# Side-chain swaps in a nanobody directed at a putative Bacillota acetyltransferase

The surface that this nanobody covers on its target, a putative acetyltransferase from Bacillota, spans one face of a helix, several strands and neighboring loops. It is largely polar, with aspartates, histidines and glutamines interspersed among leucine, valine, tyrosine and cysteine side chains. All structures and binding outcomes described here are computed, and none is measured.

Target sequence: MKIRKYKQDDCLEIIQLFEDTIKSINSFDYTPIQIDAWLNNHRTPNQWNQLLLSHHTYVAIEDNKVVGFADIDDCGYFDHLYVHKDYQHQGIATLLSDTVEELHLAPIIQTDASITARPFFERRGYQVLQEQHVQCNGIELTNYKMEKKMGPSN

Starting nanobody: QVQLQESGGGLVQAGGSLRVSCAASGRTPSHLTMAWFRQAPGKEREFLAAMNHQGNTKYGDSVRGRFTISRDYAKNSVDLQLDGLRPEDTAVYYCAAVISLNILTSPDEYDYWGQGTQVTVSS

Predicted starting complex, target first:
């Protein structure tokens, strides 16, 4: 297991990992119609690459493939945390989260966590500020605005 | 603070097209919902379109099918393509933003506003 910075060549693999994980893992907590709406993301590969390069983005590598990724922006928004569907429960999400949190980019880290991810973030000390009902083409998806107050780095 | 600057307004003939752009600058978190409103003289601000950070969109009823919202994540900007313009589309077009994934249509739900750009459609 190795953590490294995202590079453009990872982009298509990350998109596939994102889609596969939502279909396989998040489908436990969301209906098929909700999963379809979530995956009906109009982001192109170029837009994904632009977003991931503009953030502090890290990938987890095992068996010469990307098995997870996480990104955080300069304002402390923890945007993505995804682990390959076949590599669940191996501490990859913890390692990625430690990596982005230890950048100490902001005094407060915020995220919009899925139903699936909420217990993980709670165990890391995030608190729910608001249950959210986000509309996508008439389909409502529930997620949670969460935050963690960071201590000083020294 | 988030600062919004609209551009691309102007005069266009009926049936024509125009693209208005909104650039966000300053200390801008990536999870903004960005929206377009317009206000004609003597009227209230009307919701046109919005896109949240995840790419979800919502359109106002009066413009559905004619206007298209798009986002450039590298430039942190949002564009509204205005097609099939009519004299009734003449208004000041405003960009607005809020730190939320929820797309709400009331102007009161948006915290940041641009100065507006004039769009005038001649008959």
């Amino acid at each position: 297991m190795k953590i490294r910075k995202y590079k453009q060549d990872d982009c298509l693999e990350i998109i596939q990992l994102f889609e596969d994980t939502i279909k396989s893992i998040n489908s436990f907590d969301y209906t098929p119609i909700q999963i379809d709406a979530w995956l009906n993301n109009h982001r192109t590969p170029n837009q994904w690459n632009q977003l991931l390069l503009s953030h502090h983005t890290y990938v987890a590598i095992e068996d010469n493939k990307v098995v997870g990724f996480a990104d955080i922006d300069d304002c402390g928004y923890f945007d993505h945390l995804y682990v390959h569907k076949d590599y669940q429960h191996q501490g990859i999400a913890t390692l990625l989260s430690d990596t982005v949190e230890e950048l100490h980019l902001a005094p407060i880290i915020q995220t919009d966590a899925s139903i699936t991810a909420r217990p993980f973030f709670e165990r890391r000390g995030y608190q729910v500020l608001q249950e959210q009902h986000v509309q996508c083409n008439g389909i409502e998806l529930t997620n949670y605005k969460m935050e963690k107050k960071m201590g000083p780095s020294n | 603070q988030v600062q919004l600057q609209e551009s691309g307004g102007g005069l266009v003939q009926a049936g024509g097209s125009l693209r208005v752009s909104c650039a966000a600058s300053g200390r801008t978190p990536s999870h903004l919902t960005m929206a377009w409103f317009r206000q004609a003289p003597g009227k209230e601000r009307e919701f046109l379109a919005a896109m949240n950070h995840q790419g979800n969109t919502k359109y106002g009823d009066s413009v559905r099918g004619r206007f298209t919202i798009s986002r450039d994540y590298a430039k942190n900007s949002v564009d509204l393509q205005l097609d099939g313009l009519r004299p009734e589309d003449t208004a000041v077009y405003y960009c607005a933003a809020v730190i939320s994934l929820n797309i709400l249509t009331s102007p009161d739900e948006y915290d940041y506003w641009g100065q507006g750009t004039q769009v005038t459609v001649s008959s």

Numbering is sequential along each chain and follows no antibody scheme. At the start, the binder's CDR1 meets target His55, Asp73, Cys75 and Tyr77, while CDR2 reaches target Arg43, Leu51, Asp79 and Cys136. Framework residues rest on the helix, and CDR3 contacts target Asp112 and Val134. Each trial makes swaps in the template, meaning the best binder design so far, and is compared with it.

## Trial 1. Leu32→Ile

Should Leu32→Ile be adopted, the target is predicted to be held more tightly. Neither isomer makes a persistent target contact from this CDR1 position, and binder Tyr73 loses its packing against target Arg43, so the contacts do not explain the gain. The β-branched side chain may help set the shape of the loop. Ile32 enters the template.

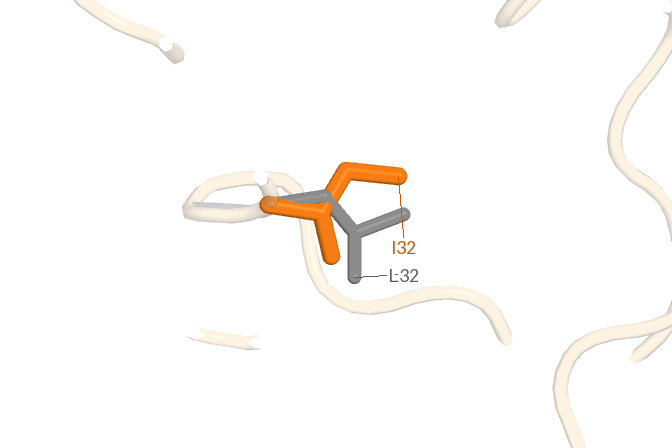
Leu32→Ile is shown with the old side chain gray and the new one orange; target residues, blue in close-ups, are too distant to appear here. Here and below, any dashes link polar atoms that lie close in one sampled model; the text goes by what most predictions agree on, which may be fewer bonds.

## Trial 2. Ser30→Asn

Relative to the template, Ser30→Asn is predicted to strongly disfavor complex formation. Binder Ser30 hydrogen-bonds to target His55 and Asp73, sits against Asp73 and adds a backbone hydrogen bond with it. The variant cannot be placed reliably on the target. Asparagine is also polar, but its longer side chain probably does not fit where the serine hydroxyl does. Ser30 stays.

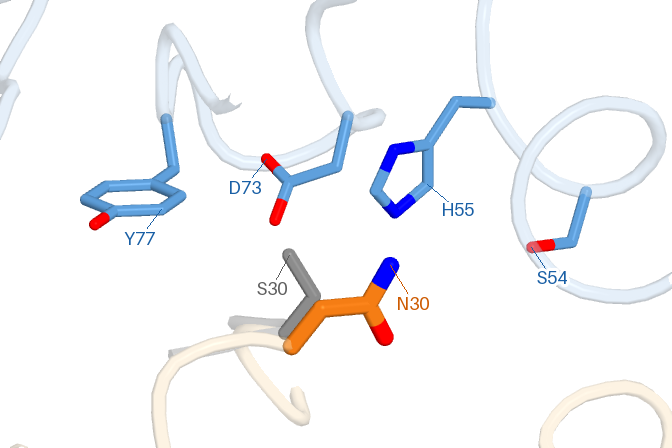
Ser30→Asn is shown with target Ser54, His55, Asp73 and Tyr77.

## Trial 3. Arg27→Trp + Thr28→Ile + His31→Phe

Introduced into the binder, Arg27→Trp + Thr28→Ile + His31→Phe gives a predicted affinity that is severely compromised. In the template's CDR1, Arg27 hydrogen-bonds to the backbone of target Asp74 and leans on target Cys75. Binder Thr28 grazes that cysteine, and His31 rests against target Tyr77.

With all three made hydrophobic, no dependable binding geometry emerges. Lost polarity may be responsible, but no single swap can be blamed, and none is kept.

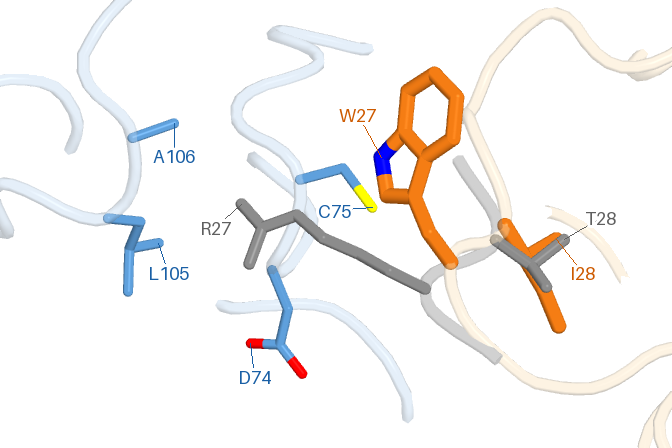
Arg27→Trp + Thr28→Ile is overlaid on the template's pose, with target Asp74, Cys75, Leu105 and Ala106.

## Trial 4. Pro29→Ile + Ser30→Lys + His53→Asp

Benchmarked against the template, the Pro29→Ile + Ser30→Lys + His53→Asp variant ranks far lower for predicted binding. Binder Pro29 normally lies against target Cys75, next to the hydrogen-bonded Ser30. In CDR2, His53 contacts target Leu51, hydrogen-bonds to target Asp79 and makes a backbone hydrogen bond with target Arg43.

The variant has no well-defined placement and is set aside. Lysine may crowd the serine site, and aspartate may repel target Asp79, although these effects are not separated.

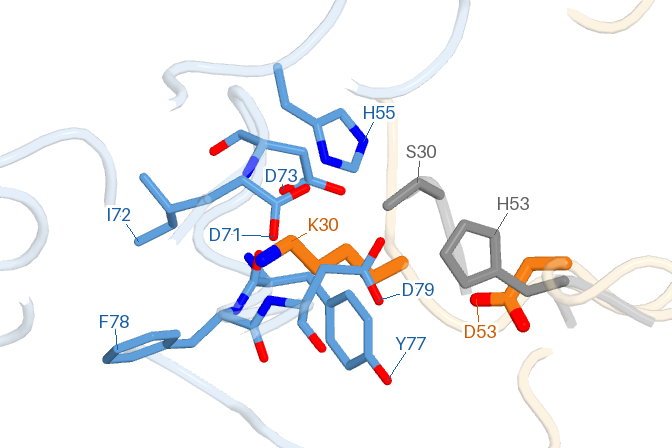
Ser30→Lys + His53→Asp is overlaid on the template's pose, with target residues including His55, Asp73, Tyr77 and Asp79.

## Trial 5. His31→Asn

Should His31→Asn be adopted, the target is expected to be held about equally tightly. Asparagine preserves the contact with target Tyr77 and adds a hydrogen bond to target Asp112, while binder Ser30 loses its packing against target Asp73. These changes may offset each other. A ring appears dispensable here, but the template retains His31.

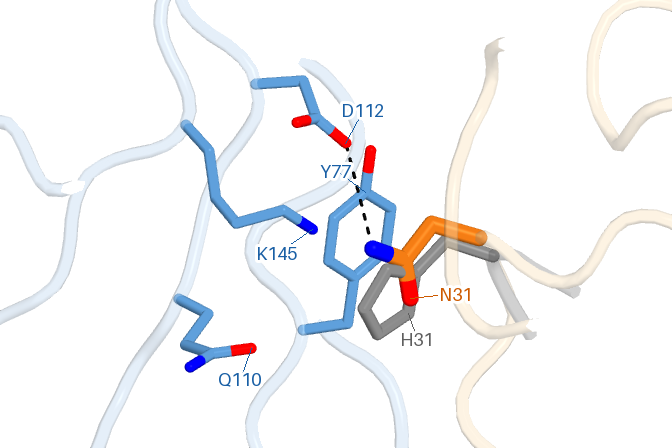
His31→Asn is shown with target Tyr77, Gln110, Asp112 and Lys145.

## Trial 6. Arg27→Tyr + Pro29→Val + Gly55→Thr

Relative to the template, Arg27→Tyr + Pro29→Val + Gly55→Thr seems to greatly disfavor the modelled complex. Binder Arg27 and Pro29 both contact target Cys75, and Gly55 in CDR2 only brushes target Asn41. The variant's position on the target is uncertain. Disruption around the cysteine or crowding by the branched threonine could each contribute. All three swaps are dropped.

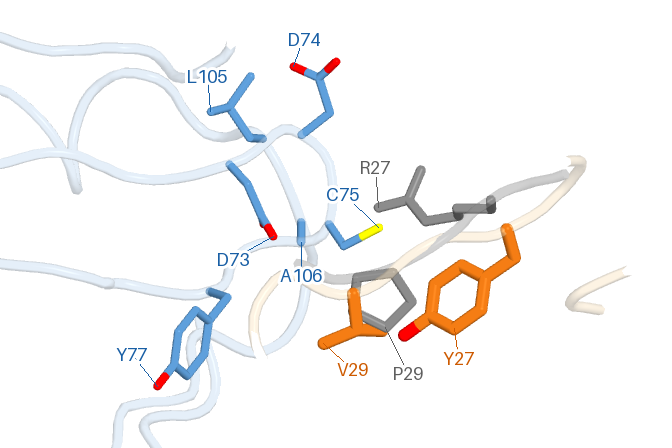
Arg27→Tyr + Pro29→Val is overlaid on the template's pose, with target residues including Asp73, Asp74, Cys75 and Tyr77.

## Trial 7. His31→Leu

Introduced alone, His31→Leu sharply reduces the computed affinity. Histidine rests on target Tyr77, whereas the leucine variant finds no reliable docking arrangement. Leucine is close in size to the tolerated asparagine, which suggests that polarity matters in this site near target Gln110, Asp112 and Lys145. His31 stays.

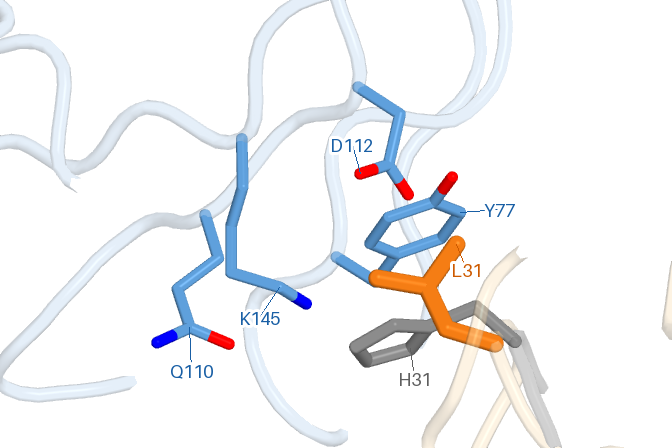
His31→Leu is overlaid on the template's pose, with target Tyr77, Gln110, Asp112 and Lys145.

## Trial 8. Pro29→Trp

Benchmarked against the template, the Pro29→Trp variant ranks lower for predicted binding. Tryptophan contacts target Cys75 as proline does, but its much larger ring gains no new partner. The cost may come from releasing proline's restraint on the CDR1 backbone. Pro29 is retained.

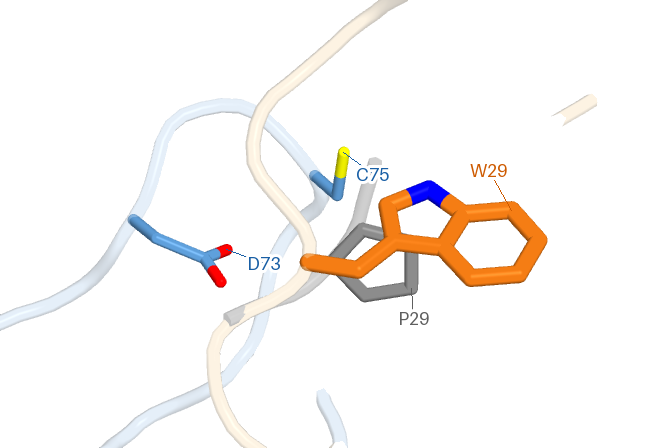
Pro29→Trp is shown with target Asp73 and Cys75.

## Trial 9. His31→Tyr

Should His31→Tyr be adopted, the target is predicted to be held far more weakly. The template's contact with target Tyr77 gives way to a complex too uncertain to interpret. Tyrosine can hydrogen-bond, but it carries its hydroxyl at the end of a larger ring. Together with the asparagine and leucine results, this suggests a need for both compactness and polarity. The template is unchanged.

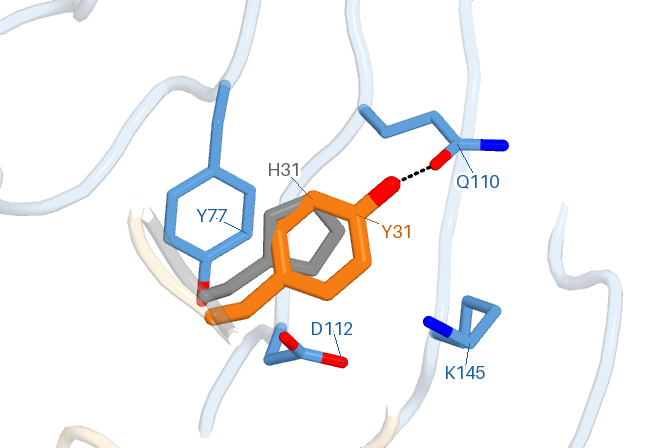
His31→Tyr is shown with target Tyr77, Gln110, Asp112 and Lys145.

## Trial 10. Pro29→Arg + Gln54→Arg + Asn56→Asp

Relative to the template, Pro29→Arg + Gln54→Arg + Asn56→Asp is predicted to disfavor complex formation. Binder Arg29 keeps the contact with target Cys75 and hydrogen-bonds to target Gln110. Where Gln54 only skims the surface, Arg54 bonds to the backbone of target Ala37 and Trp38 and lies against Cys136. Binder His53 gains a hydrogen bond to target Arg43, and binder Asn102 bonds to the backbone of target His133 and Gln135.

Asp56, however, loses the hydrogen bond to target Asn41 and the close contact with Cys136 that Asn56 provides. That loss, or removal of the proline, may outweigh the new bonds. None of the swaps is carried forward.

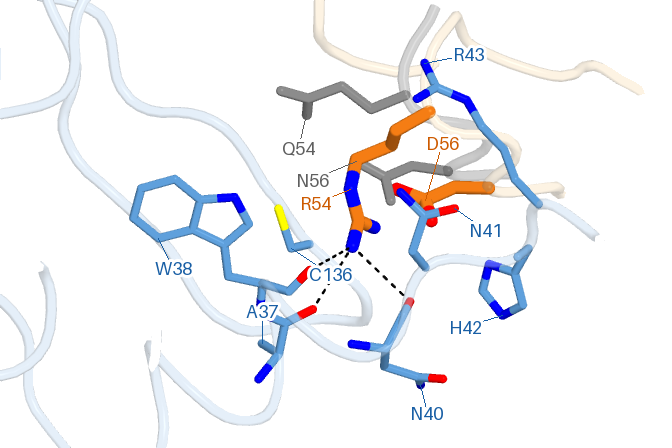
Gln54→Arg + Asn56→Asp is shown with target residues including Ala37, Trp38, Asn41 and Cys136.

## Trial 11. His53→Met

Introduced into CDR2, His53→Met gives a modelled affinity that is compromised. Methionine keeps the backbone hydrogen bond with target Arg43 and lies against target Tyr77 and Asp79, but gives up the Leu51 contact and the hydrogen bond to Asp79. Leaving that carboxylate without its donor plausibly costs more than binder Asn102 recovers through new contacts with target His133, Val134 and Gln135. His53 stays.

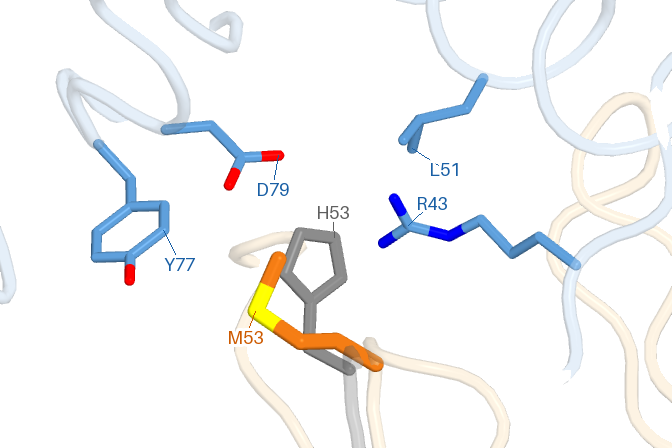
His53→Met is shown with target Arg43, Leu51, Tyr77 and Asp79.

## Trial 12. Gln54→Leu + Thr57→Pro + Leu104→Pro

Benchmarked against the template, the Gln54→Leu + Thr57→Pro + Leu104→Pro variant ranks higher for predicted binding. Leu54, like glutamine, makes only glancing contact with target Asn41, Arg43 and Val134. Pro57 settles against target His42, where threonine has no lasting contact, while position 104 in CDR3 has no steady partner before or after.

The prolines might stiffen their loops, but this trial cannot assign credit to any one swap. All three enter the template.

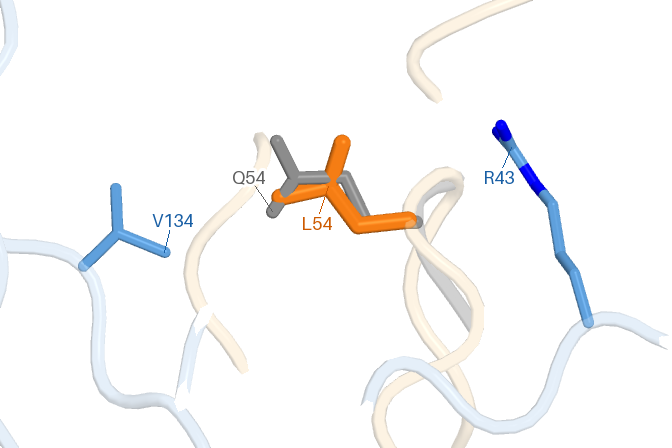
Gln54→Leu is shown with target Arg43 and Val134.

## Trial 13. Ser30→Ile

Should Ser30→Ile be adopted, the target is expected to be held much more weakly. Isoleucine cannot reproduce serine's side-chain hydrogen bonds to target His55 and Asp73, and no trustworthy placement results. Every replacement tried here is larger than serine, consistent with a tight polar site. Ser30 is retained.

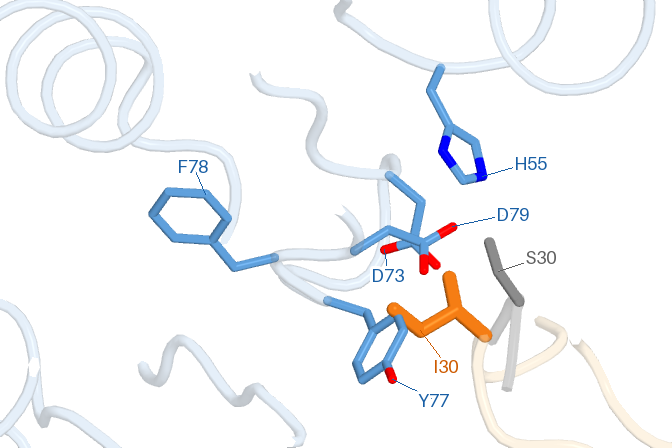
Ser30→Ile is overlaid on the template's pose, with target His55, Asp73, Tyr77, Phe78 and Asp79.

## Trial 14. Pro29→Ala

Relative to the template, Pro29→Ala is computed to strongly disfavor complex formation. Proline sits against target Cys75, whereas the alanine variant's orientation is unresolved. Alanine may sacrifice both backbone restraint and contact surface, which would explain why it fares worse than tryptophan, a residue that still reaches the cysteine. Pro29 stays.

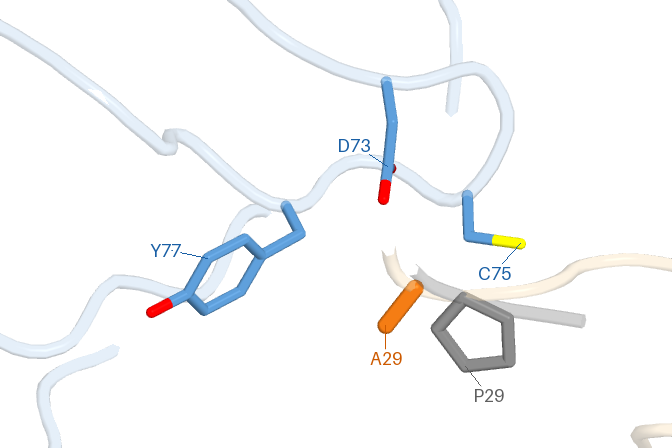
Pro29→Ala is shown with target Asp73, Cys75 and Tyr77.

## Trial 15. Pro57→Ala

Introduced into the binder, Pro57→Ala gives a predicted affinity that is roughly conserved. This position's contact with target His42 disappears at little apparent cost, so neither that contact nor the proline ring is likely to account for the gain in trial 12. The template keeps Pro57.

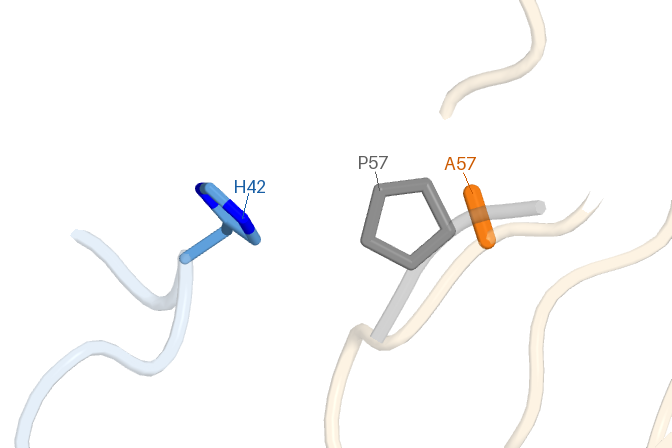
Pro57→Ala is shown with target His42.

## Trial 16. Gly55→Ala

Benchmarked against the template, the Gly55→Ala variant ranks higher for computed binding. Glycine only grazes target Asn41 and His42, whereas alanine nestles against His42 and Arg43, suggesting that its methyl group fills a small gap. Binder Asn102 also gains hydrogen bonds to the backbone of target His133 and Gln135. These bonds appear in the lower-ranked variants of trials 10 and 11 too, so they do not ensure a gain. Ala55 is adopted.

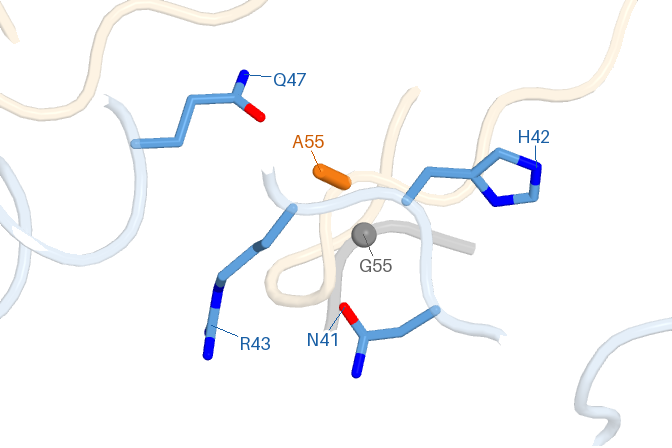
Gly55→Ala is shown with target Asn41, His42, Arg43 and Gln47.

## The resulting design

The best design overall carries Leu32→Ile + Gln54→Leu + Gly55→Ala + Thr57→Pro + Leu104→Pro. It ranks far above the starting nanobody for predicted binding, and its interface is modelled with confidence.

Final nanobody: QVQLQESGGGLVQAGGSLRVSCAASGRTPSHITMAWFRQAPGKEREFLAAMNHLANPKYGDSVRGRFTISRDYAKNSVDLQLDGLRPEDTAVYYCAAVISLNIPTSPDEYDYWGQGTQVTVSS

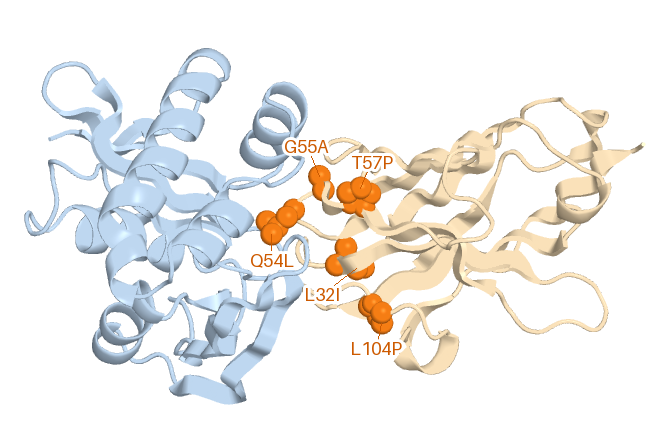
The whole final complex is shown with the target pale blue, the binder pale orange and side chains that differ from the start as orange spheres.

## What this target wants from a binder

In CDR1, the predictions favor proline at 29 against target Cys75, serine at 30 bonding to target His55 and Asp73, and a compact polar residue, histidine or asparagine, at 31 beside target Tyr77. In CDR2, they favor histidine at 53 as a partner for target Asp79 and alanine over glycine at 55 against target His42 and Arg43. Position 57 accepts proline or alanine.

Binder Arg27, Asn56, Arg71, Tyr73, Ala74, Leu101 and Asn102 complete the interface, though none is tested alone. Residues without a steady target contact can also matter, as the preference for isoleucine at 32 indicates.

The predictions argue against enlarging binder Ser30, replacing Pro29, placing leucine or tyrosine at 31, or removing the side-chain hydrogen-bond donor at 53. They favor preserving this close, largely polar fit while making modest changes around it.